Mutational analysis of a minibinder against a Jeotgalibaca nitroreductase domain-containing protein

The target was a nitroreductase domain-containing protein from Jeotgalibaca.

Target sequence: MNFRRAVIINRPVERFSSFELSDAQIESIILAGLATPIPTDLYKKFHITFYKEQSDSKNSGPVNIVISLKDEEEQKESKYLFAGMIMGQMQLAVTSLLLGYKYITDSQELSELSTPDQKEKIGIPTNYTPIQKLQIGYPAEEVRDRDGLENSVLARRFV

Starting minibinder sequence: GLSARDAEALIKALIDGNGGGDAHAAVFQALPVIFRQHDAVPPAAVDFFARHSDLESVERYLRRMIRNEDDPDVARNLQALLRRVEEAAR

Predicted structure:
């Protein structure tokens, strides 16, 4: 899919089917996050973890992706801006594969992932703390094109 | 290139080799490659999708593929596949 089409159709979904993602699909999305151009002084300050909530032998459904920050005495607000850039590149990669994503904004869910047991279970390093979570998968709903760009961000039109 | 017989054999191998939960992903990804090379709709793909326990999700994803396909010949062949899946599922 070309870049302009991916941008136009890029939007979240609410529901996922039980269709399993391939390792190649997951890899492409993670690589988009890793390729995000962040400042060199922030290298190694982020960690991207993925995990599946497989409960049977047949289908896993959506995959969870978690962005974590390295634990520091003070966290500069600018790090959350760059975490958003990493998330944005992954969201475009998801859309370019005709998959869907959902923001996980529940602070209770993120707090539960921050426990030592949960971090060890899903592979988040001890000295990193989860800050953002994204679910990715096959949409269980029709994903329609946006009606232009005026609905989400205000802009000044030029002559 | 890939003949219609070879495409059918590939689809069967993807279904059998991915008997776990991701067989549909392998088949979905192979279809545009096949349809760039010839117009024949593989019968194995029709049977696989028409018998799928979640036919609604199959049809939804095929429509999404058709809507976003840049090659009009591939889009037409995907639409022919979707029609045959709908007919076979009746």
């Amino acid at each position: 899919m070309n870049f302009r089409r991916a941008v136009i159709i890029n939007r979240p979904v609410e529901r996922f089917s039980s269709f399993e993602l391939s390792d190649a699909q997951i890899e492409s999305i993670i690589l988009a996050g890793l390729a995000t151009p962040i400042p060199t002084d922030l290298y190694k300050k982020f960690h991207i973890t993925f995990y599946k909530e497989q409960s049977d032998s047949k289908n896993s459904g959506p995959v969870n992706i978690v962005i974590s920050l390295k634990d520091e005495e003070e966290q500069k607000e600018s790090k959350y801006l760059f975490a958003g850039m990493i998330m944005g590149q992954m969201q475009l990669a998801v859309t370019s594969l005709l998959l869907g994503y959902k923001y996980i904004t529940d602070s209770q869910e993120l707090s539960e992932l921050s426990t030592p047991d949960q971090k060890e279970k899903i592979g988040i390093p001890t000295n990193y703390t989860p800050i953002q979570k994204l679910q990715i998968g096959y949409p269980a709903e029709e994903v329609r094109d946006r009606d232009g760009l005026e609905n989400s961000v205000l802009a000044r039109r030029f002559v | 290139g890939l003949s219609a017989r070879d495409a059918e054999a590939l689809i069967k191998a993807l279904i059998d080799g991915n008997g776990g939960g991701d067989a549909h992903a392998a088949v979905f990804q192979a279809l545009p490659v096949i349809f760039r090379q010839h117009d024949a709709v593989p019968p194995a793909a029709v049977d696989f999708f028409a018998r799928h326990s979640d036919l609604e999700s199959v049809e939804r994803y095929l429509r999404r593929m058709i809507r976003n396909e840049d090659d009009p010949d591939v889009a037409r062949n995907l639409q022919a596949l979707l029609r045959r899946v709908e007919e076979a599922a009746r």

All structures and binding outcomes described here were computed from models of the interface, and none was measured.

The first trial combined R67->M and D70->N in the binder. R67, on helix 4, formed a salt bridge with target E142, and the loop residue D70 grazed target N2. The pair was predicted to be deleterious, and the starting design remained the parent. The variant could not be placed reliably on the target, so losing the salt bridge was only a possible cause.

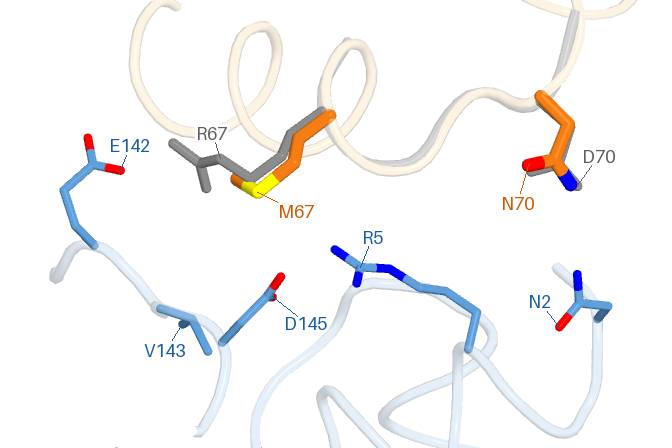
R67->M and D70->N overlaid on the parent's pose near target N2, R5 and E142, with old side chains gray, new ones orange and target residues blue. Each close-up shows one of several predicted models, with close polar atoms joined by dashes; the description keeps to bonds found in a majority of the models.

Trial 2 introduced D22->I on helix 2 and R64->Y on helix 4. D22 lay at the margin of target E20 and S22, while R64 touched target L98 and V143 and hydrogen-bonded to the L98 backbone. The modelled interaction got stronger, and both mutations were kept. I22 packed against target E20, and Y64 against target I9, L98 and V143. Removing an acid beside a glutamate and placing a ring among nonpolar residues could each have helped.

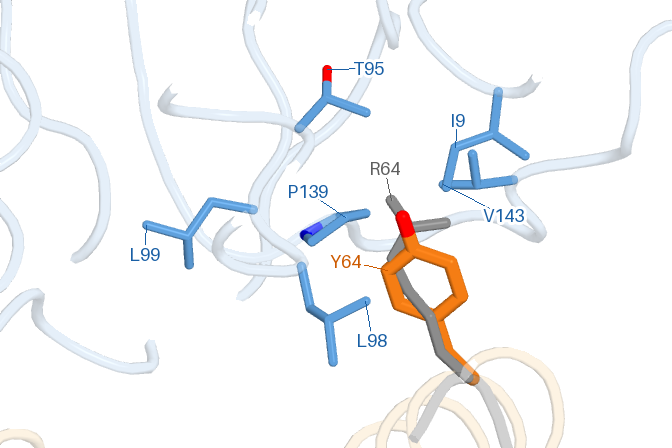
R64->Y among target I9, L98, L99 and V143.

Trial 3 paired F28->L with D70->N. F28, on helix 2, rested against target F19 and Y138, and D70 only brushed target M1 and N2. This variant was predicted to bind far more weakly and was discarded. No reliable pose emerged. Leucine may have been too small to span the two aromatic rings, although D70->N had now appeared in both unplaced variants.

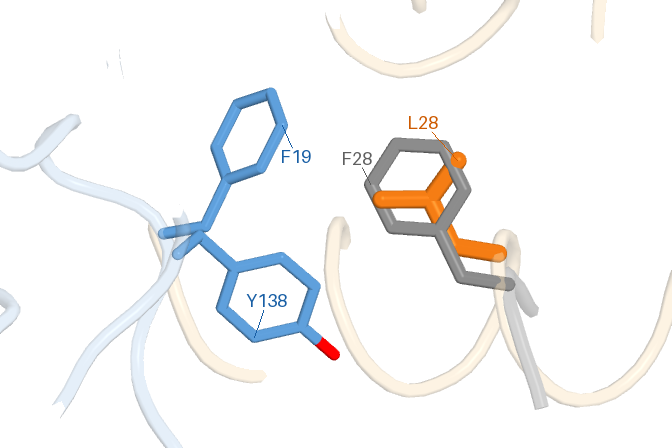
F28->L beside target F19 and Y138.

Trial 4 made the single mutation A25->S, where the helix 2 alanine lay against target Y138. It was predicted to be beneficial and entered the parent. Serine preserved that contact and added hydrogen bonds to target Q25 and Y138, suggesting that a small hydroxyl could satisfy nearby polar groups without crowding them.

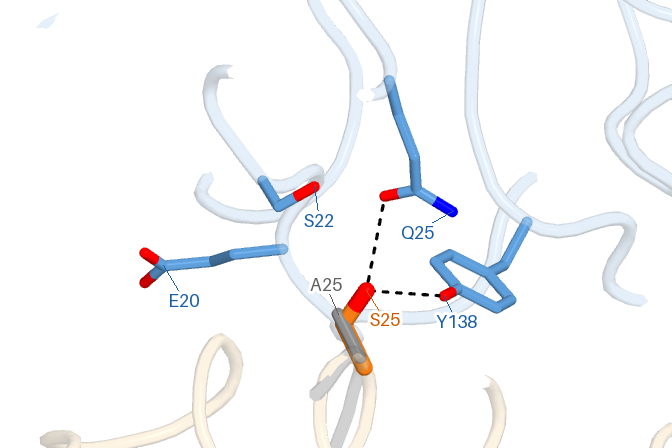
A25->S near target E20, Q25 and Y138.

In trial 5, Q29->D on helix 2 accompanied V58->W on helix 4. Q29 had contacted target Q25, and V58 target F19. The variant came out far behind in the prediction and was dropped. Its position on the target was uncertain. Tryptophan may have overfilled the space around target F19, but an effect of the new acid could not be excluded.

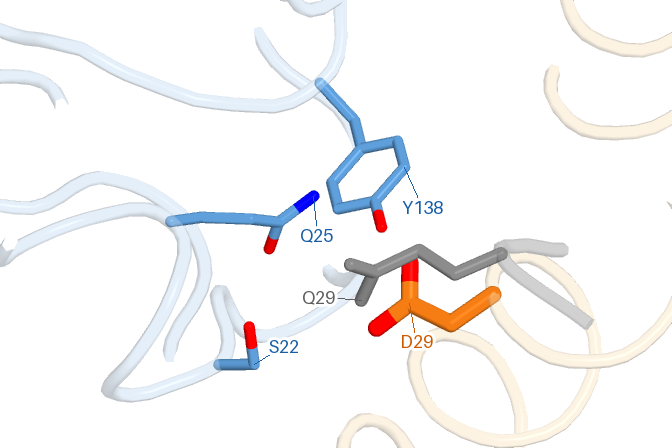
Q29->D near target S22, Q25 and Y138.

Trial 6 tested R60->I. This helix 4 arginine lay along target A140 and E141 and hydrogen-bonded to the A140 backbone. The variant was expected to be a stronger binder and became the parent. Isoleucine retained both packing contacts without the hydrogen bond, and binder Y64 reached target P139. Compact nonpolar packing apparently served better than a flexible cation, despite the neighbouring glutamates.

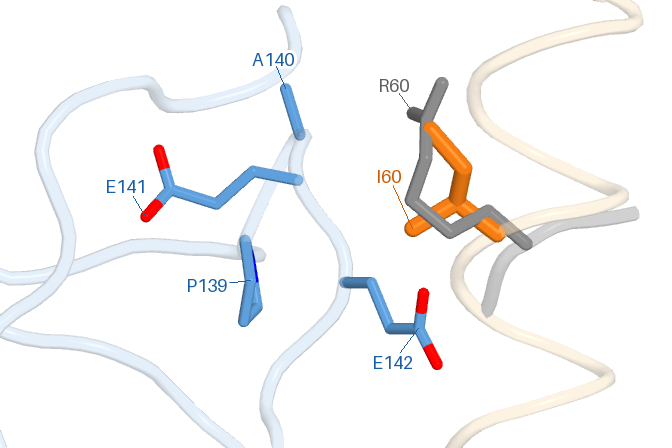
R60->I beside target A140, E141 and E142.

Trial 7 examined Y61->K, also on helix 4. The tyrosine contacted target L98, Y138 and P139 and hydrogen-bonded to the L98 backbone. The mutation was predicted to be strongly deleterious and was rejected. Lysine kept the hydrogen bond but packed only against target Y138, and the backbone bond between binder G21 and target E20 disappeared. Placing a charge in this largely nonpolar site was probably costly.

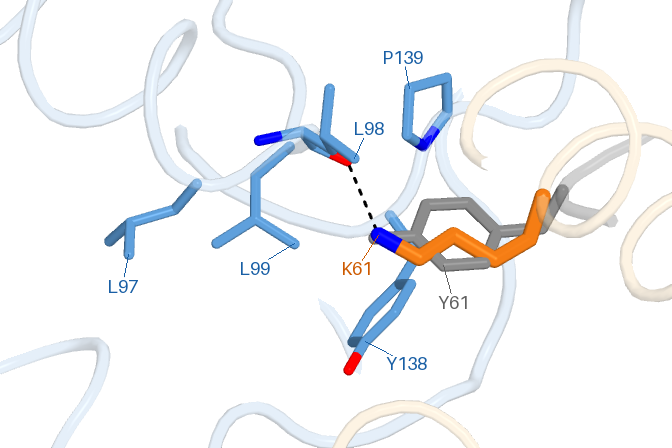
Y61->K near target L98, Y138 and P139.

Trial 8 combined I22->L and H24->P near the start of helix 2, where I22 touched target E20 and H24 touched target F19. The variant was predicted to bind more tightly, and both mutations were carried forward. The new residues had the same partners as the old, so the contacts did not explain the gain. Proline, often tolerated early in a helix, may have steadied the local backbone.

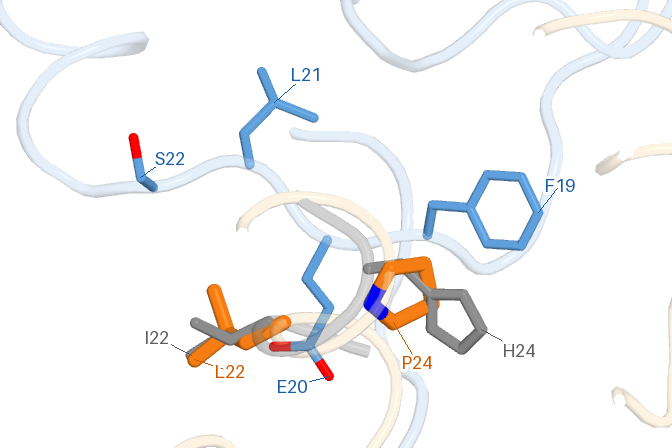
I22->L and H24->P beside target F19 and E20.

Trial 9 introduced G21->K on helix 2 and M65->L on helix 4. G21 shared a backbone hydrogen bond with target E20, and M65 made slight contact with target L98. The modelled interaction got weaker, so the parent stood. K21 packed against target E20, but both its backbone bond and that of binder S25 to E20 were lost, while L65 remained marginal. Glycine may have allowed a closer approach than lysine could.

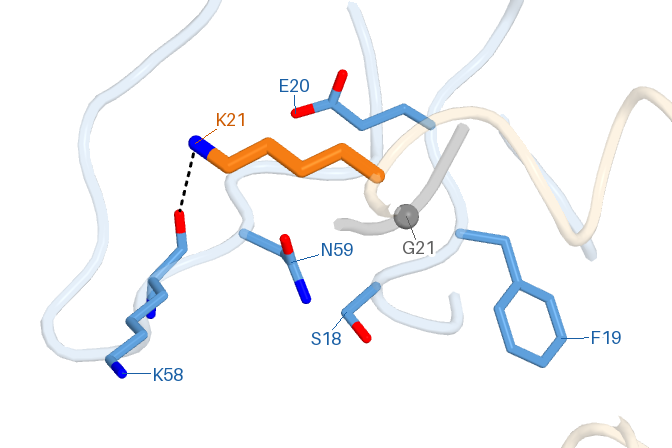
G21->K near target S18, F19 and E20.

Trial 10 coupled Q29->A with the reversion Y64->R. Q29 touched target Q25, and Y64 touched target I9, L98 and V143. The pair was predicted to be neutral and was not adopted. A29 had no persistent partner, while R64 exchanged the I9 contact for hydrogen bonds to the backbone of target L98 and L99. Either long side chain seemed able to serve at position 64.

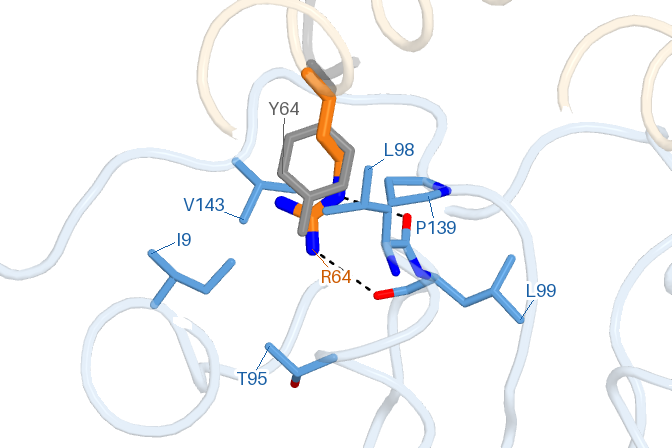
Y64->R among target I9, L98, L99 and V143.

Trial 11 joined H38->N, in a loop with no lasting target contact, to Y61->Q, at the tyrosine lying against target L98, Y138 and P139 and bonded to the L98 backbone. The variant came out ahead in the prediction and became the parent. N38 stayed clear of the target, and Q61 kept the hydrogen bond and the Y138 contact. Binder Y64 gained a hydrogen bond to the target L99 backbone, and binder R63 a salt bridge with target E142. Glutamine made the same contacts as lysine had, which suggested that being uncharged mattered, although H38->N may have contributed.

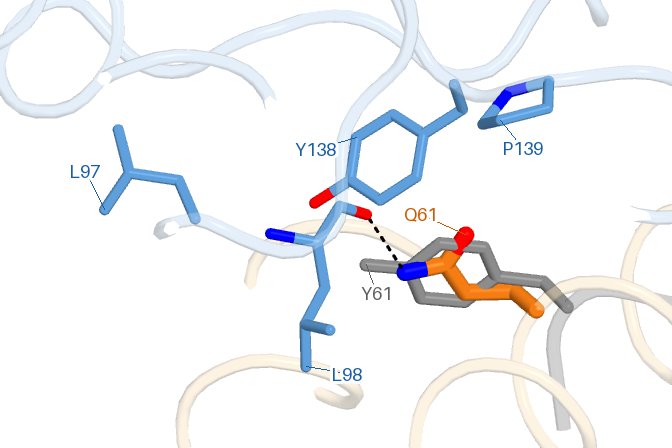
Y61->Q near target L98, Y138 and P139.

Trial 12 combined I60->Q and R67->F. I60 packed along target A140, E141 and E142, while R67 paired with target E142 and hydrogen-bonded to the target V143 backbone. The variant was expected to be a much weaker binder and was set aside. Q60 bonded to the target E141 backbone but left A140, and F67 merely grazed target R5. Binder R63 also lost its salt bridge, so the combined loss of packing and charge pairing may have been responsible.

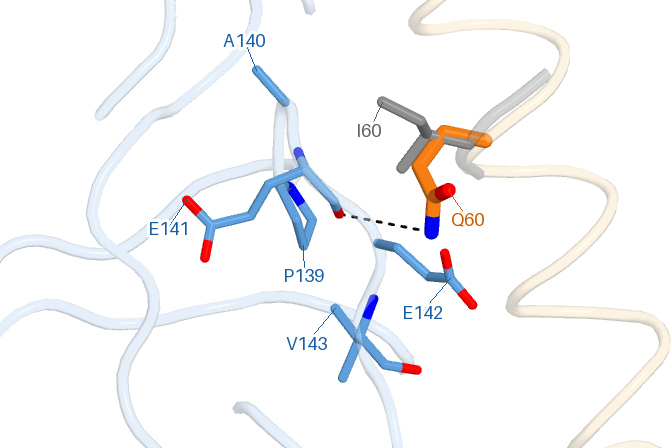
I60->Q beside target A140, E141 and E142.

In trial 13, F28->A was made together with N68->H. F28 lay against target F19 and Y138, and N68, on helix 4, touched target M1 and L98 and hydrogen-bonded to target R5. The modelled interaction got much weaker, and neither mutation was kept. A28 made no lasting contact. H68 additionally reached target I9, but binder Y64 lost target L99 and P139. Removal of the F28 ring was a likely cause, consistent with trial 3, though again not isolated.

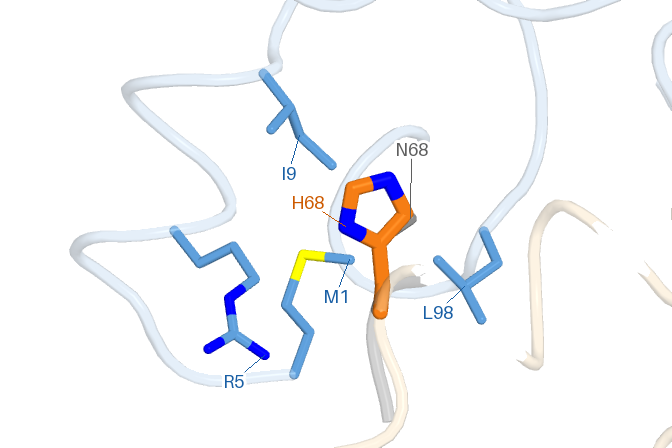
N68->H among target M1, R5, I9 and L98.

Trial 14 tested R67->Y alone, replacing the arginine that bonded to target E142 and the V143 backbone. It was predicted to be neutral, and the parent was unchanged. Y67 only skimmed target R5, while binder Y64 regained target I9. This salt bridge thus appeared dispensable, perhaps because binder R63 still engaged E142, which shifted suspicion in trial 12 towards I60->Q or the combination.

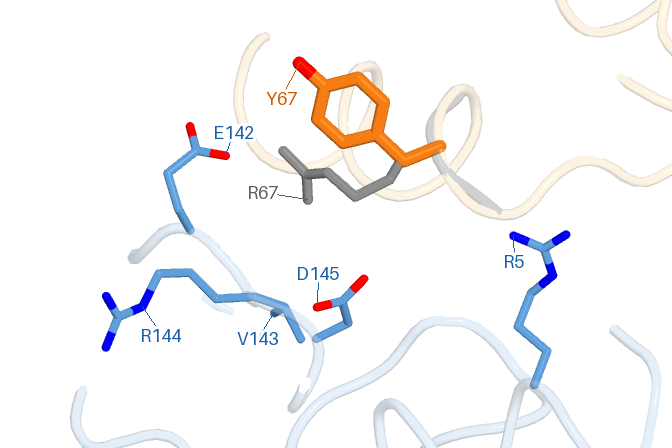
R67->Y near target R5, E142 and V143.

Trial 15 introduced Y64->E. The tyrosine packed against target L98, L99, P139 and V143 and hydrogen-bonded to the L99 backbone. The variant was predicted to bind far more weakly and was rejected. E64 lost these contacts and sat close to target E142, which no longer paired with binder R67. Charge repulsion and lost packing probably acted together.

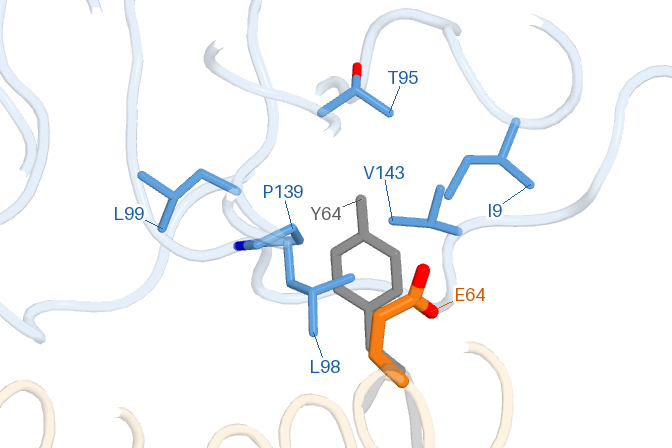
Y64->E near target L98, L99, P139 and V143.

Trial 16 made D70->F, at the loop aspartate that grazed target M1 and N2. The predicted binding was essentially unchanged, and the mutation was not retained. F70 found no steady partner, suggesting that this peripheral position contributed little directly.

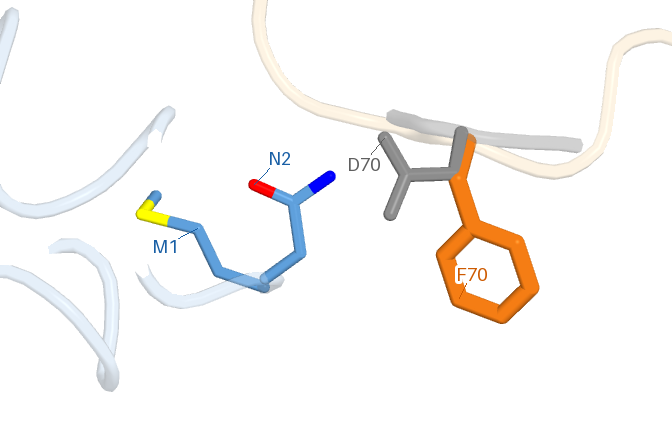
D70->F near target M1 and N2.

Trial 17 combined Q61->R and N68->K. Q61 touched target Y138 and bonded to the target L98 backbone, while N68 contacted target M1, R5 and L98. The variant came out behind in the prediction and was dropped. R61 added a hydrogen bond to the target L97 backbone and K68 a salt bridge with target D145, but binder Y64 lost target L99 and P139, as it had with H68. A larger residue at 68 may have displaced the tyrosine, or a cation at 61 may again have been unfavourable.

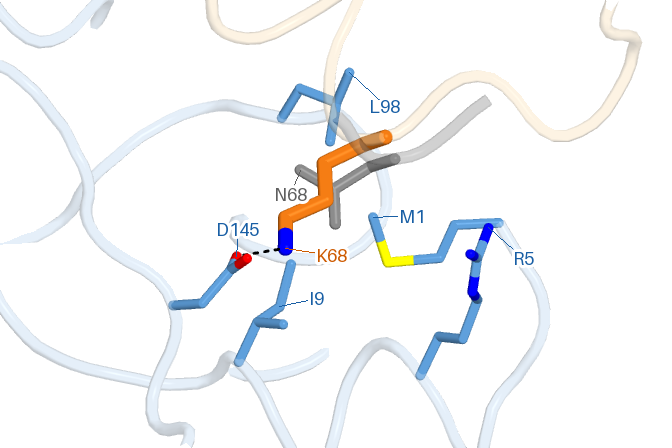
N68->K near target M1, R5, L98 and D145.

Trial 18 paired L22->F with Y64->F. L22 rested on target E20, and Y64 lay among target L98, L99, P139 and V143, bonded to the L99 backbone. The pair was predicted to be deleterious and was not kept. F22 still touched target E20, while F64 gained target I9 but lost P139 and the hydrogen bond. The missing hydroxyl was a plausible cause, although the added bulk at 22 was not tested separately.

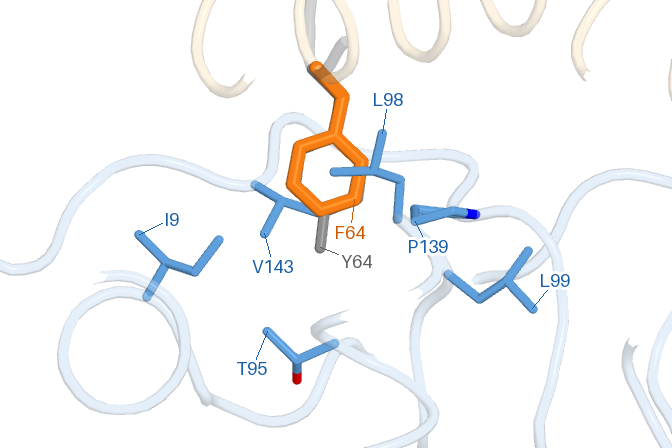
Y64->F among target I9, L98, L99 and V143.

The best design was therefore the product of trial 11, carrying D22->L, H24->P, A25->S, H38->N, R60->I, Y61->Q and R64->Y. It had a confidently modelled interface and was predicted to bind far more tightly than the starting design.

Final minibinder sequence: GLSARDAEALIKALIDGNGGGLAPSAVFQALPVIFRQNDAVPPAAVDFFARHSDLESVEIQLRYMIRNEDDPDVARNLQALLRRVEEAAR

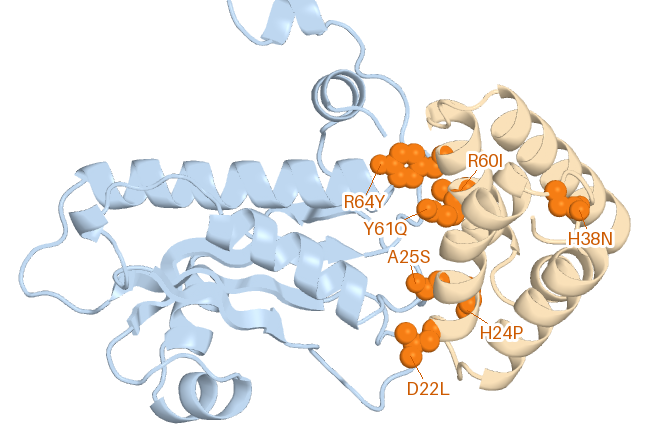
The final complex, with the target pale blue, the binder pale orange and side chains that differ from the start shown as orange spheres.

Overall, the predictions favored a binder that engaged target F19 and Y138 while laying helix 4 along target L98, L99 and the loop from P139 to V143. Binder P24, F28, H52, S57 and V58 surrounded target F19. On helix 2, the preferred residues were an aromatic at 28, a small hydroxyl at 25, and glycine at 21 with an aliphatic residue at 22 beside target E20. On helix 4, they were a branched nonpolar residue at 60, an uncharged hydrogen-bond donor at 61, and a long side chain at 64, tyrosine or arginine, able both to pack and to bond to the target backbone. Binder R63 and R67 complemented target E142, although R67 was replaceable, and N68 suited the site by target R5.

The clearest things to avoid, according to the predictions, were lysine at binder position 61 and glutamate at 64. Smaller residues at 28, glutamine at 60 and larger residues at 21, 58 or 68 were also disfavored, but that evidence came only from paired mutations.